Student: Which surface does this minibinder cover? The target is the siderophore-interacting protein C-terminal domain-containing protein from Mycetocola reblochoni.

Target: MSRDPARRDRRDEGGVGGVPAVERLGIGTGAPGTHRASLIVGSSHDVPAIASVIRGLPDTAHGRVFVEAVSPVQIRTLPAHPGLTVTWLLRGVDGGRPALRKGQRLLFAMNAWLAEWLIEGEPAPFVWAGAGDCPLIDPFLAELTRRLDQMR

Starting binder: MERRHLHFNADVPRKDLDALRDLFSDFVRNGGDVSVREEDGDVVLDLGDVEVRMSEEKFREFLRIFAEAEEQ

The predicted pose of the binder on its target:
């Protein structure tokens, strides 16, 4: 199939929260409802940024928030949004000792979610990704950014 | 399967918090995904077959159980 995929009706920009912040925030400003679904991911250090992203989404948005932490003591409430489910991915529970490498739960969760929602020929999901403290997922995010840019 | 809804008030004894910790730990160890939301100023903790509602103060007290375990 070699149809022209040049749909210039939106920009598909993934975001990275945290330090050094903020060049890639995929919010459909002025183009409401252009995303099929939203994926927001980060570590527990990204909670303030994630909260801001959630507050900026339209009420009609739907999707998933994944926050990876090592220990339950890092869990925080996030702003309620009727279309979003917030899921905490813990790497350890017994005394906070990590059972898994930083980013490993995020990588699995993102792959599973994107397998359902990142479909060639369909509008791309909105993706915002922090987790600057998780180098394990950096190659995945780089490839994801490339794929999302090509779906325009 | 029967879904339980629990409400932990300010006077809930420590043994019930310990029981919740054990349930929480088993849920996560078995691959469960923990959902946390706020409703009417309370924290609602969703552990699949059980949902626990408590004040934010009590939720922080519950989380301290894990911090105490980390000191060992």
């Amino acid at each position: 199939m070699s149809r022209d995929p040049a749909r210039r009706d939106r920009r598909d920009e993934g975001g990275v929260g945290g330090v050094p912040a903020v060049e890639r925030l995929g919010i459909g400003t002025g183009a409401p409802g252009t995303h099929r679904a939203s994926l927001i991911v980060g570590s527990s250090h990204d909670v303030p940024a994630i909260a801001s992203v959630i507050r900026g989404l339209p009420d009609t948005a739907h999707g998933r928030v994944f926050v990876e932490a090592v220990s339950p003591v890092q869990i925080r409430t996030l702003p309620a949004h009727p279309g979003l489910t917030v899921t905490w991915l813990l790497r350890g529970v017994d005394g906070g000792r990590p059972a898994l490498r930083k980013g490993q739960r995020l990588l699995f969760a993102m792959n599973a979610w994107l397998a359902e929602w990142l479909i060639e020929g369909e509008p791309a999901p909105f993706v915002w990704a922090g987790a600057g403290d998780c180098p394990l997922i950096d190659p995945f995010l780089a490839e994801l950014t490339r794929r999302l840019d090509q779906m325009r | 399967m029967e879904r339980r809804h629990l409400h932990f008030n300010a006077d809930v004894p420590r043994k019930d918090l310990d029981a919740l910790r054990d349930l929480f730990s088993d849920f996560v160890r078995n691959g469960g995904d923990v959902s946390v939301r706020e409703e009417d100023g309370d924290v609602v903790l969703d552990l699949g077959d059980v949902e626990v509602r408590m004040s934010e103060e009590k939720f922080r007290e519950f989380l301290r159980i894990f911090a105490e375990a980390e000191e060992q």

Tutor: It covers the target's strand around W88 and L90, the neighboring P72 and I75, and the loop bearing V93. The binder's second strand lies alongside W88, while its helices supply hydrophobic side chains. All structures and binding effects here are computed, not measured.

Student: With the starting binder as the baseline, what does V28S+F66V do?

Tutor: It is predicted to weaken binding. In the baseline, binder V28 rests against target L90 and V93, and binder F66 against target P72. The variant has no reliable placement. Both mutations remove hydrophobic surface, a plausible cause, but their effects cannot be separated.

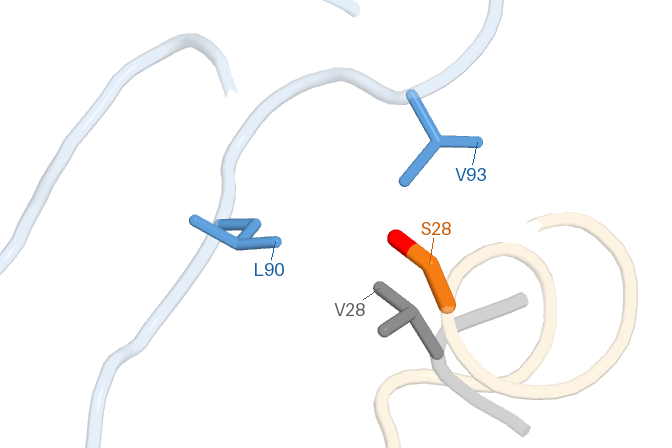
V28S near target L90 and V93, with the variant overlaid on the earlier pose; the old side chain is gray, the new one orange and target residues blue. In every panel, a dashed line is a polar contact in that particular model; only those that persist from model to model count as bonds in the text.

Student: What about D33E+L63V?

Tutor: That variant underperforms in silico. Binder D33 touches target T87 and L89 and forms a salt bridge with R105, while binder L63 meets target P72. With the acid lengthened and the hydrophobe shortened, the binding mode becomes uncertain, and either could be responsible.

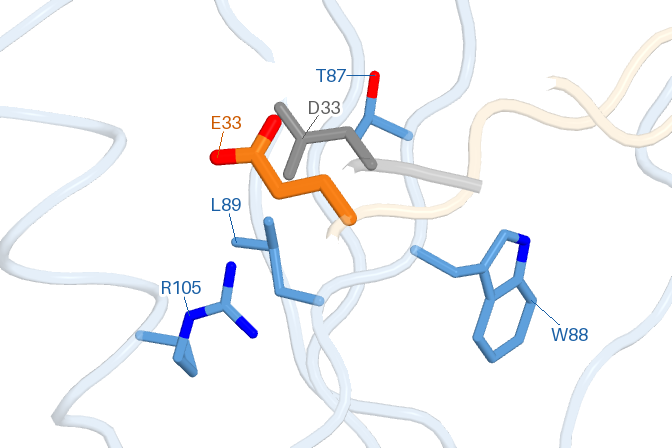
D33E with target T87, W88, L89 and R105.

Student: And D33E alone?

Tutor: It too is expected to hurt, with no trustworthy pose. Glutamate keeps the charge but adds a methylene, so in this setting it may fit less well where aspartate lay against target T87 and L89 and reached R105.

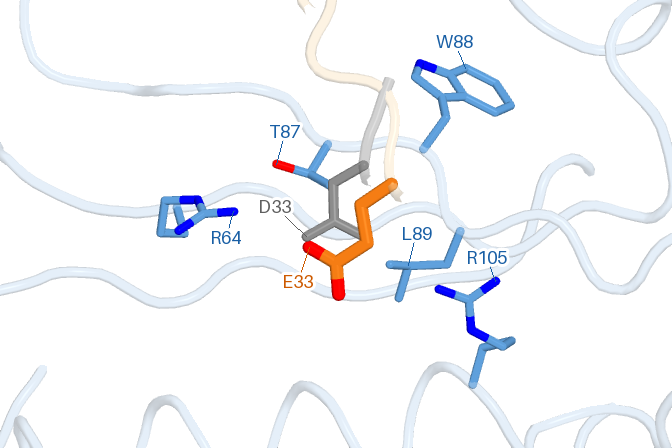
D33E beside target R64, T87, L89 and R105.

Student: How does V34S+F66L fare?

Tutor: The pair is predicted to weaken binding. Binder V34 makes a backbone hydrogen bond with target W88, and binder F66 covers P72. The new complex is too uncertain to read. Serine favors strands less than valine does, and leucine lacks the aromatic face, so both are suspects.

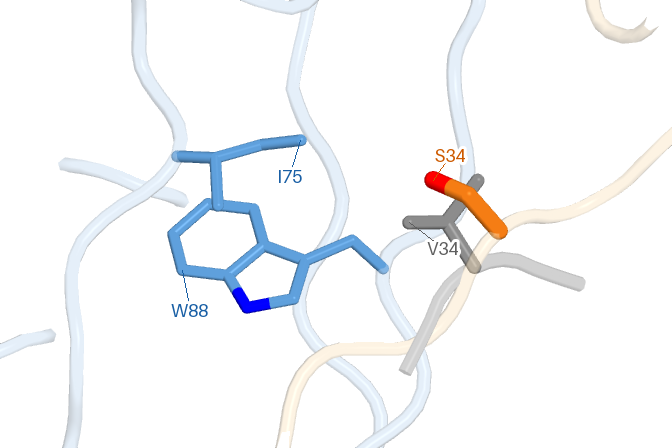
V34S near target I75 and W88.

Student: What happens with A69I+E70D?

Tutor: It underperforms in silico. Binder A69 has no lasting target contact, whereas E70 hydrogen-bonds to target S71. Aspartate might fall short of that partner, or isoleucine might crowd the helix, but without a dependable pose these remain guesses.

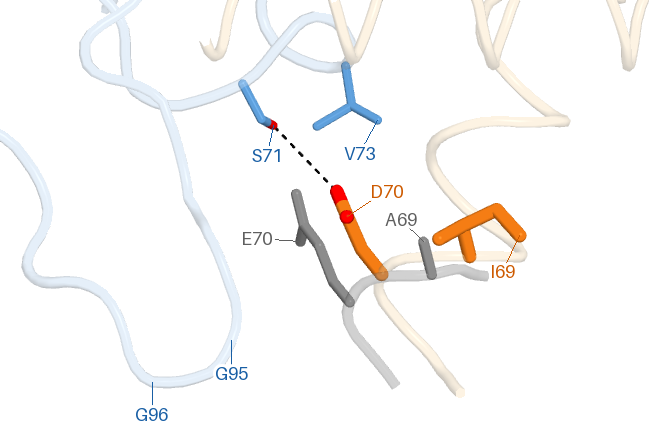
A69I+E70D with target S71, V73, G95 and G96.

Student: What does L63M do?

Tutor: It is expected to hurt. Binder L63 sits against target P72, and with methionine the binder finds no convincing placement. Both are hydrophobic, so leucine's branched, less flexible shape may be what matters.

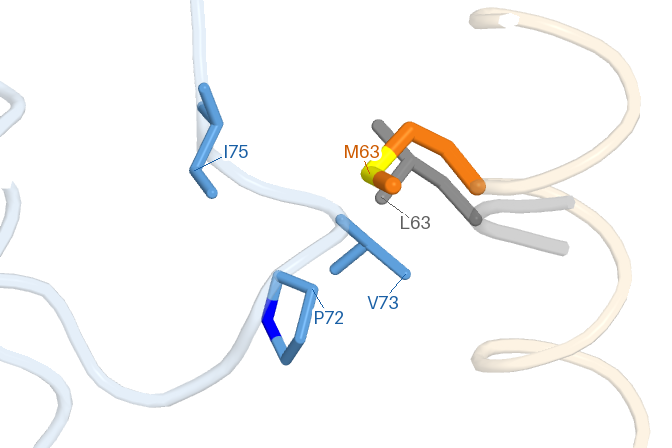
L63M beside target P72, V73 and I75.

Student: And S35E?

Tutor: This mutation is predicted to strengthen binding greatly, and it becomes the baseline. Binder S35 only grazes target T85, V86 and T87, while E35 lies against both threonines. Its longer side chain probably covers the strand's face better. Elsewhere, binder S25 gains contact with target V93, and the backbone of binder G32 hydrogen-bonds to target R105, suggesting that the whole binder seats better.

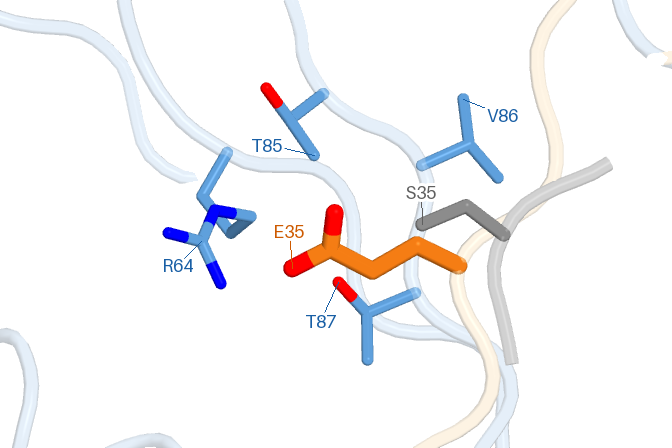
S35E with target R64, T85, V86 and T87.

Student: With E35 in place, what does F66V do?

Tutor: It underperforms by a wide margin in silico. Valine still touches target P72, as phenylalanine did. However, binder S25 and V28 lose target V93, and binder G31 loses its backbone hydrogen bond to target R105. I infer that the large ring helps position the binder for those other contacts.

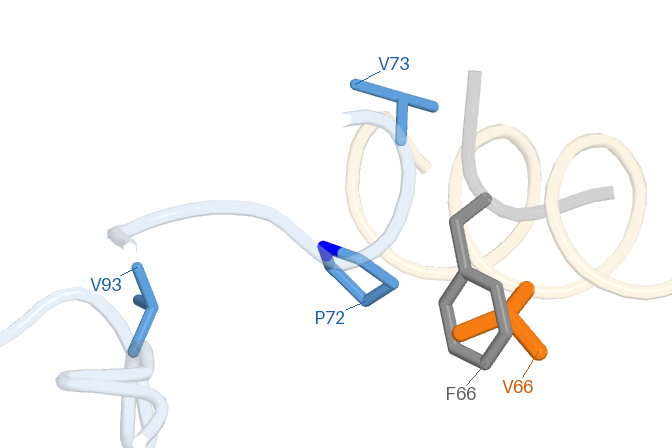
F66V near target P72, V73 and V93.

Student: What about V28S+F66V on this baseline?

Tutor: It is predicted to weaken binding. Binder S28 keeps target L90 but not V93, and binder V66 meets V73 instead of P72. New contacts include hydrogen bonds from binder G32 to target L90 and from binder E38 to target T77. They apparently cannot offset the losses: binder F24 leaves L90, S25 leaves V93, and R29 gives up a salt bridge with target D94.

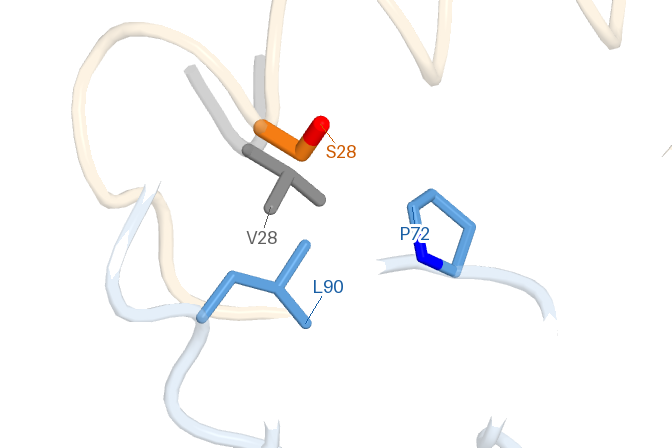
V28S with target P72 and L90, the old binder overlaid on the new pose.

Student: How does D33E+A67E do?

Tutor: It is expected to hurt badly. No reliable pose remains to show what replaces binder D33's contacts with target T87, L89 and R105. Binder A67 only brushes target V73, and a charge beside that nonpolar residue may be unwelcome, though the pair cannot establish this.

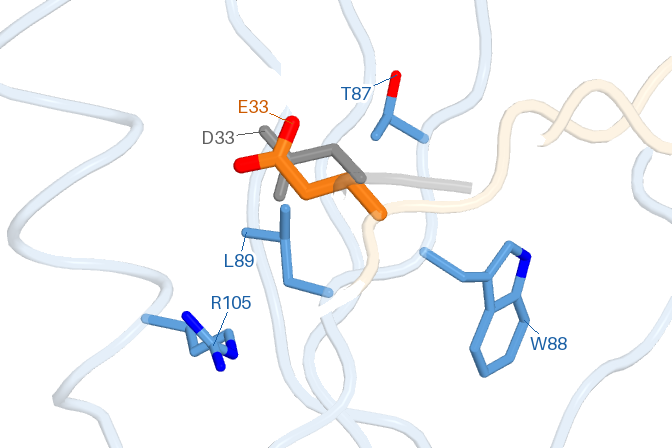
D33E alongside target T87, W88, L89 and R105.

Student: And D33E by itself, now that E35 is present?

Tutor: It strongly underperforms in silico, again without a credible placement. So A67E is not needed for a large setback. Keeping the negative charge near target R105 appears insufficient to preserve the fit that aspartate has in this baseline.

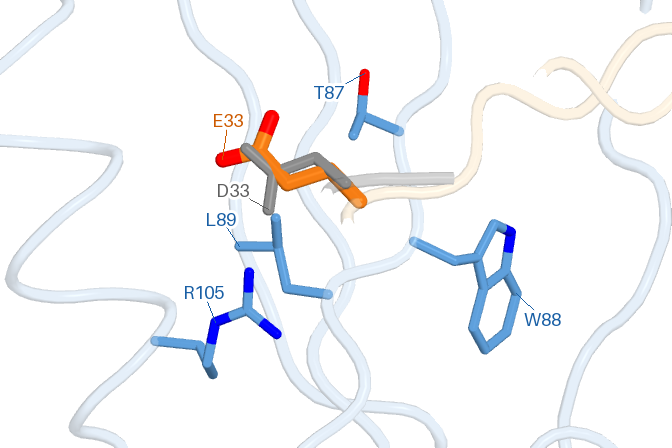
D33E and the surrounding target T87, L89 and R105.

Student: What does V28S+D33E give?

Tutor: The combination is predicted to weaken binding. Binder S28 merely skims target P72, L90 and G92, where valine pressed against L90 and V93. Binder E33 keeps L89 but loses T87 and the R105 salt bridge. Binder G32 gains a backbone hydrogen bond with target L90, yet F24, S25 and L63 lose contacts with L90, V93 and P72, respectively. Thinner hydrophobic coverage may explain the result.

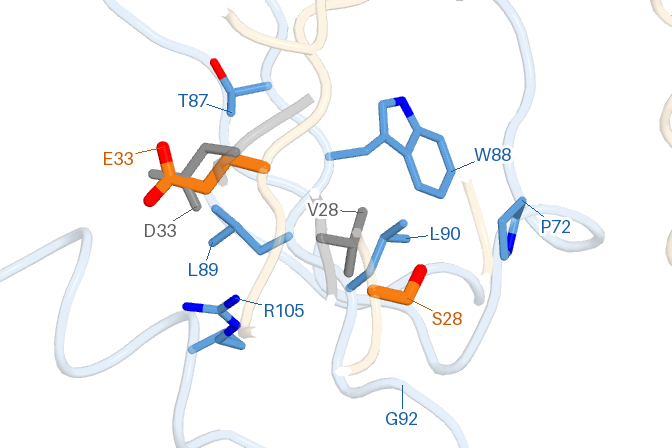
V28S+D33E with target P72, T87, L89, L90, G92 and R105.

Student: What about L20F+D33E?

Tutor: It outperforms the baseline by a wide margin in silico, and both mutations are carried forward. Binder position 20 has no steady target contact as leucine or phenylalanine. E33 retains target T87 and L89, without the R105 salt bridge. Binder V36 gains target I75 and E38 gains T77, while L63 leaves P72.

Since D33E alone fares badly in the same background, L20F makes the difference here, perhaps by adjusting the binder's internal packing. The contacts do not reveal how, and no variant shows whether L20F would help without E33.

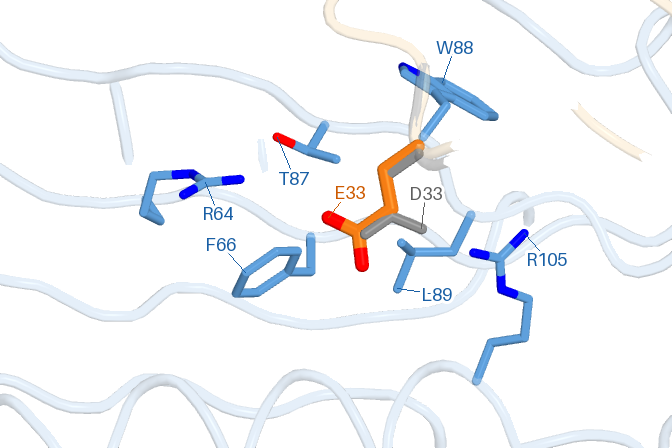
D33E near target R64, T87, W88, L89 and R105.

Student: From this new baseline, what does F24R+V34S do?

Tutor: It is expected to hurt severely, and the pose becomes uncertain. Binder F24 lies against target P72 and L90, a nonpolar patch likely to suit arginine poorly. Serine may also loosen the strand where binder V34 hydrogen-bonds to target W88. Neither mutation can be singled out.

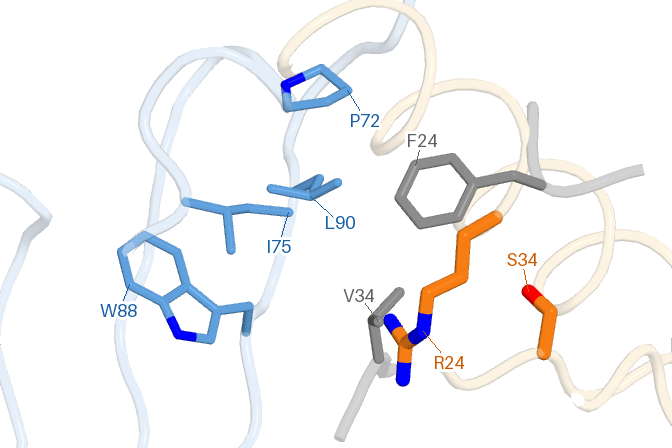
F24R+V34S with target P72, I75, W88 and L90, the variant overlaid on the earlier pose.

Student: And F24Y+G31N?

Tutor: This pair is predicted to weaken binding sharply, leaving no dependable placement. Tyrosine brings a hydroxyl to the ring that meets target P72 and L90. Asparagine replaces binder G31, whose backbone hydrogen-bonds to target R105. Burying the hydroxyl or restricting the loop could each be costly.

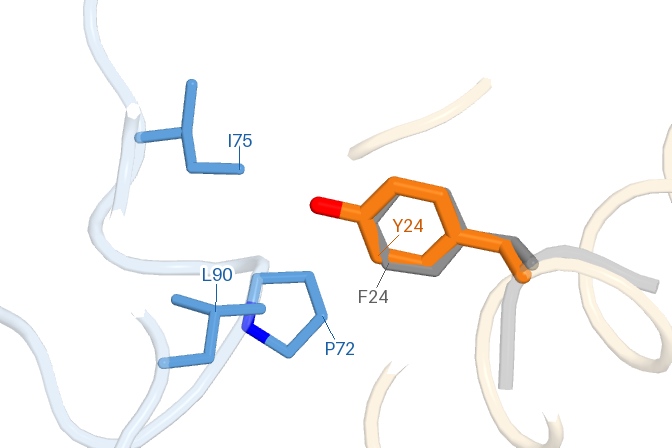
F24Y beside target P72, I75 and L90.

Student: How does V34L fare?

Tutor: It underperforms heavily in silico. Leucine preserves valine's backbone hydrogen bond with target W88, and binder E33 gains a salt bridge with target R105. But binder F24 loses target L90, and S25 and V28 lose V93. The extra bulk seems to disturb how the first helix sits.

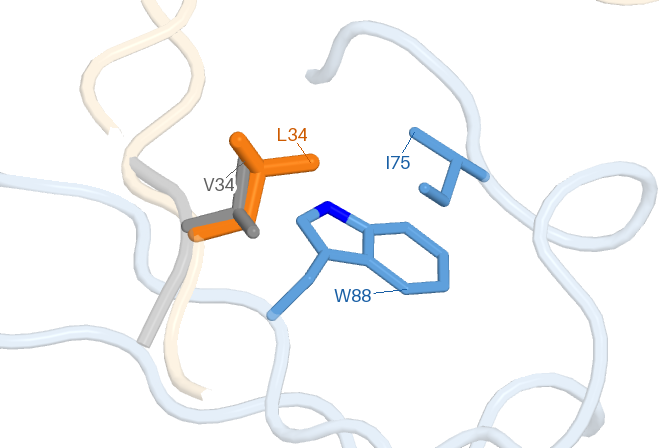
V34L with target I75 and W88.

Student: What about V34I?

Tutor: It is also expected to hurt greatly. Isoleucine keeps the bond to target W88 and adds contact with L90. Binder V28 reaches target P72, G32 hydrogen-bonds to L90, and E33 pairs with R105. Still, the same helix contacts disappear as with leucine. Isoleucine shares valine's beta branching, so size is the likelier problem.

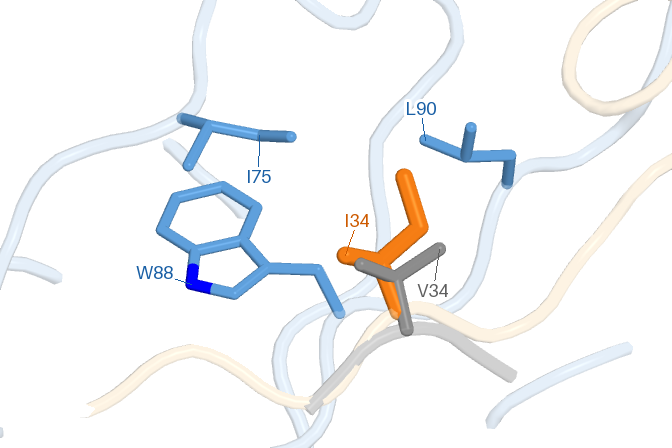
V34I near target I75, W88 and L90.

Student: What does F24A do?

Tutor: It is predicted to weaken binding. Alanine makes no steady contact where the ring met target P72 and L90, and the binder shifts. Binder F27 takes over both partners and V28 reaches P72, but V28 leaves L90, while S25 and R29 leave V93. The neighboring ring appears to compensate only partly.

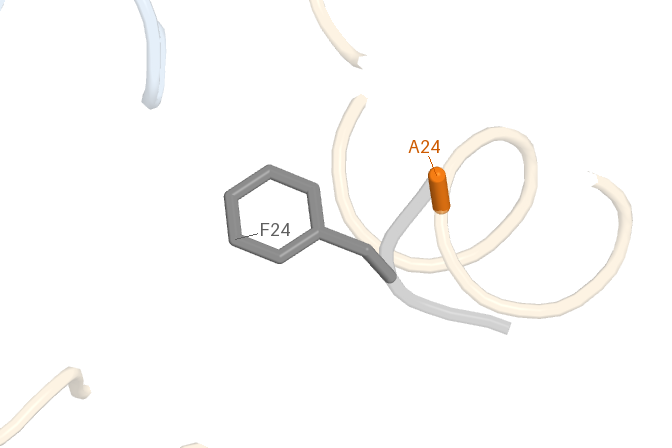
F24A, with the old binder overlaid on the new pose and no target residue close enough to draw.

Student: Which design comes out best overall?

Tutor: The one carrying L20F+D33E+S35E. It far outperforms the starting binder in silico, and its predicted interface is confident.

Final binder: MERRHLHFNADVPRKDLDAFRDLFSDFVRNGGEVEVREEDGDVVLDLGDVEVRMSEEKFREFLRIFAEAEEQ

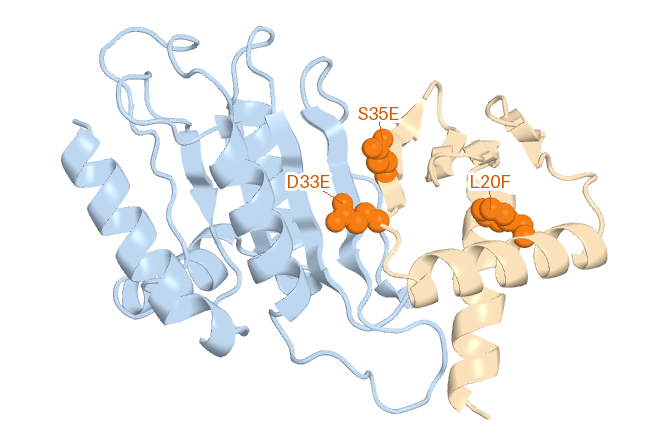
The final complex, with the target pale blue, the binder pale orange and side chains that differ from the start as orange spheres.

Student: So what does this target want from a binder?

Tutor: The predictions favor a paired strand supported by hydrophobic helices. In the strand, binder V34 and V36 make backbone hydrogen bonds with target W88 and V86. Position 34 suits a compact valine, and position 35 prefers glutamate to serine against target T85. Binder V36 and F59 cover target I75.

On the helices, the models favor large aromatic rings at binder 24 and 66, around target P72, L90 and V93, with nonpolar V28 alongside. The best design also keeps G31 and G32, whose backbones bond to target R105, and E70, which bonds to target S71, though none is tested alone. Glutamate at binder 33 is favored only together with F20.

The predictions argue against shrinking those rings, enlarging V34, or accepting a new salt bridge at the cost of the first helix's contacts with target L90 and V93.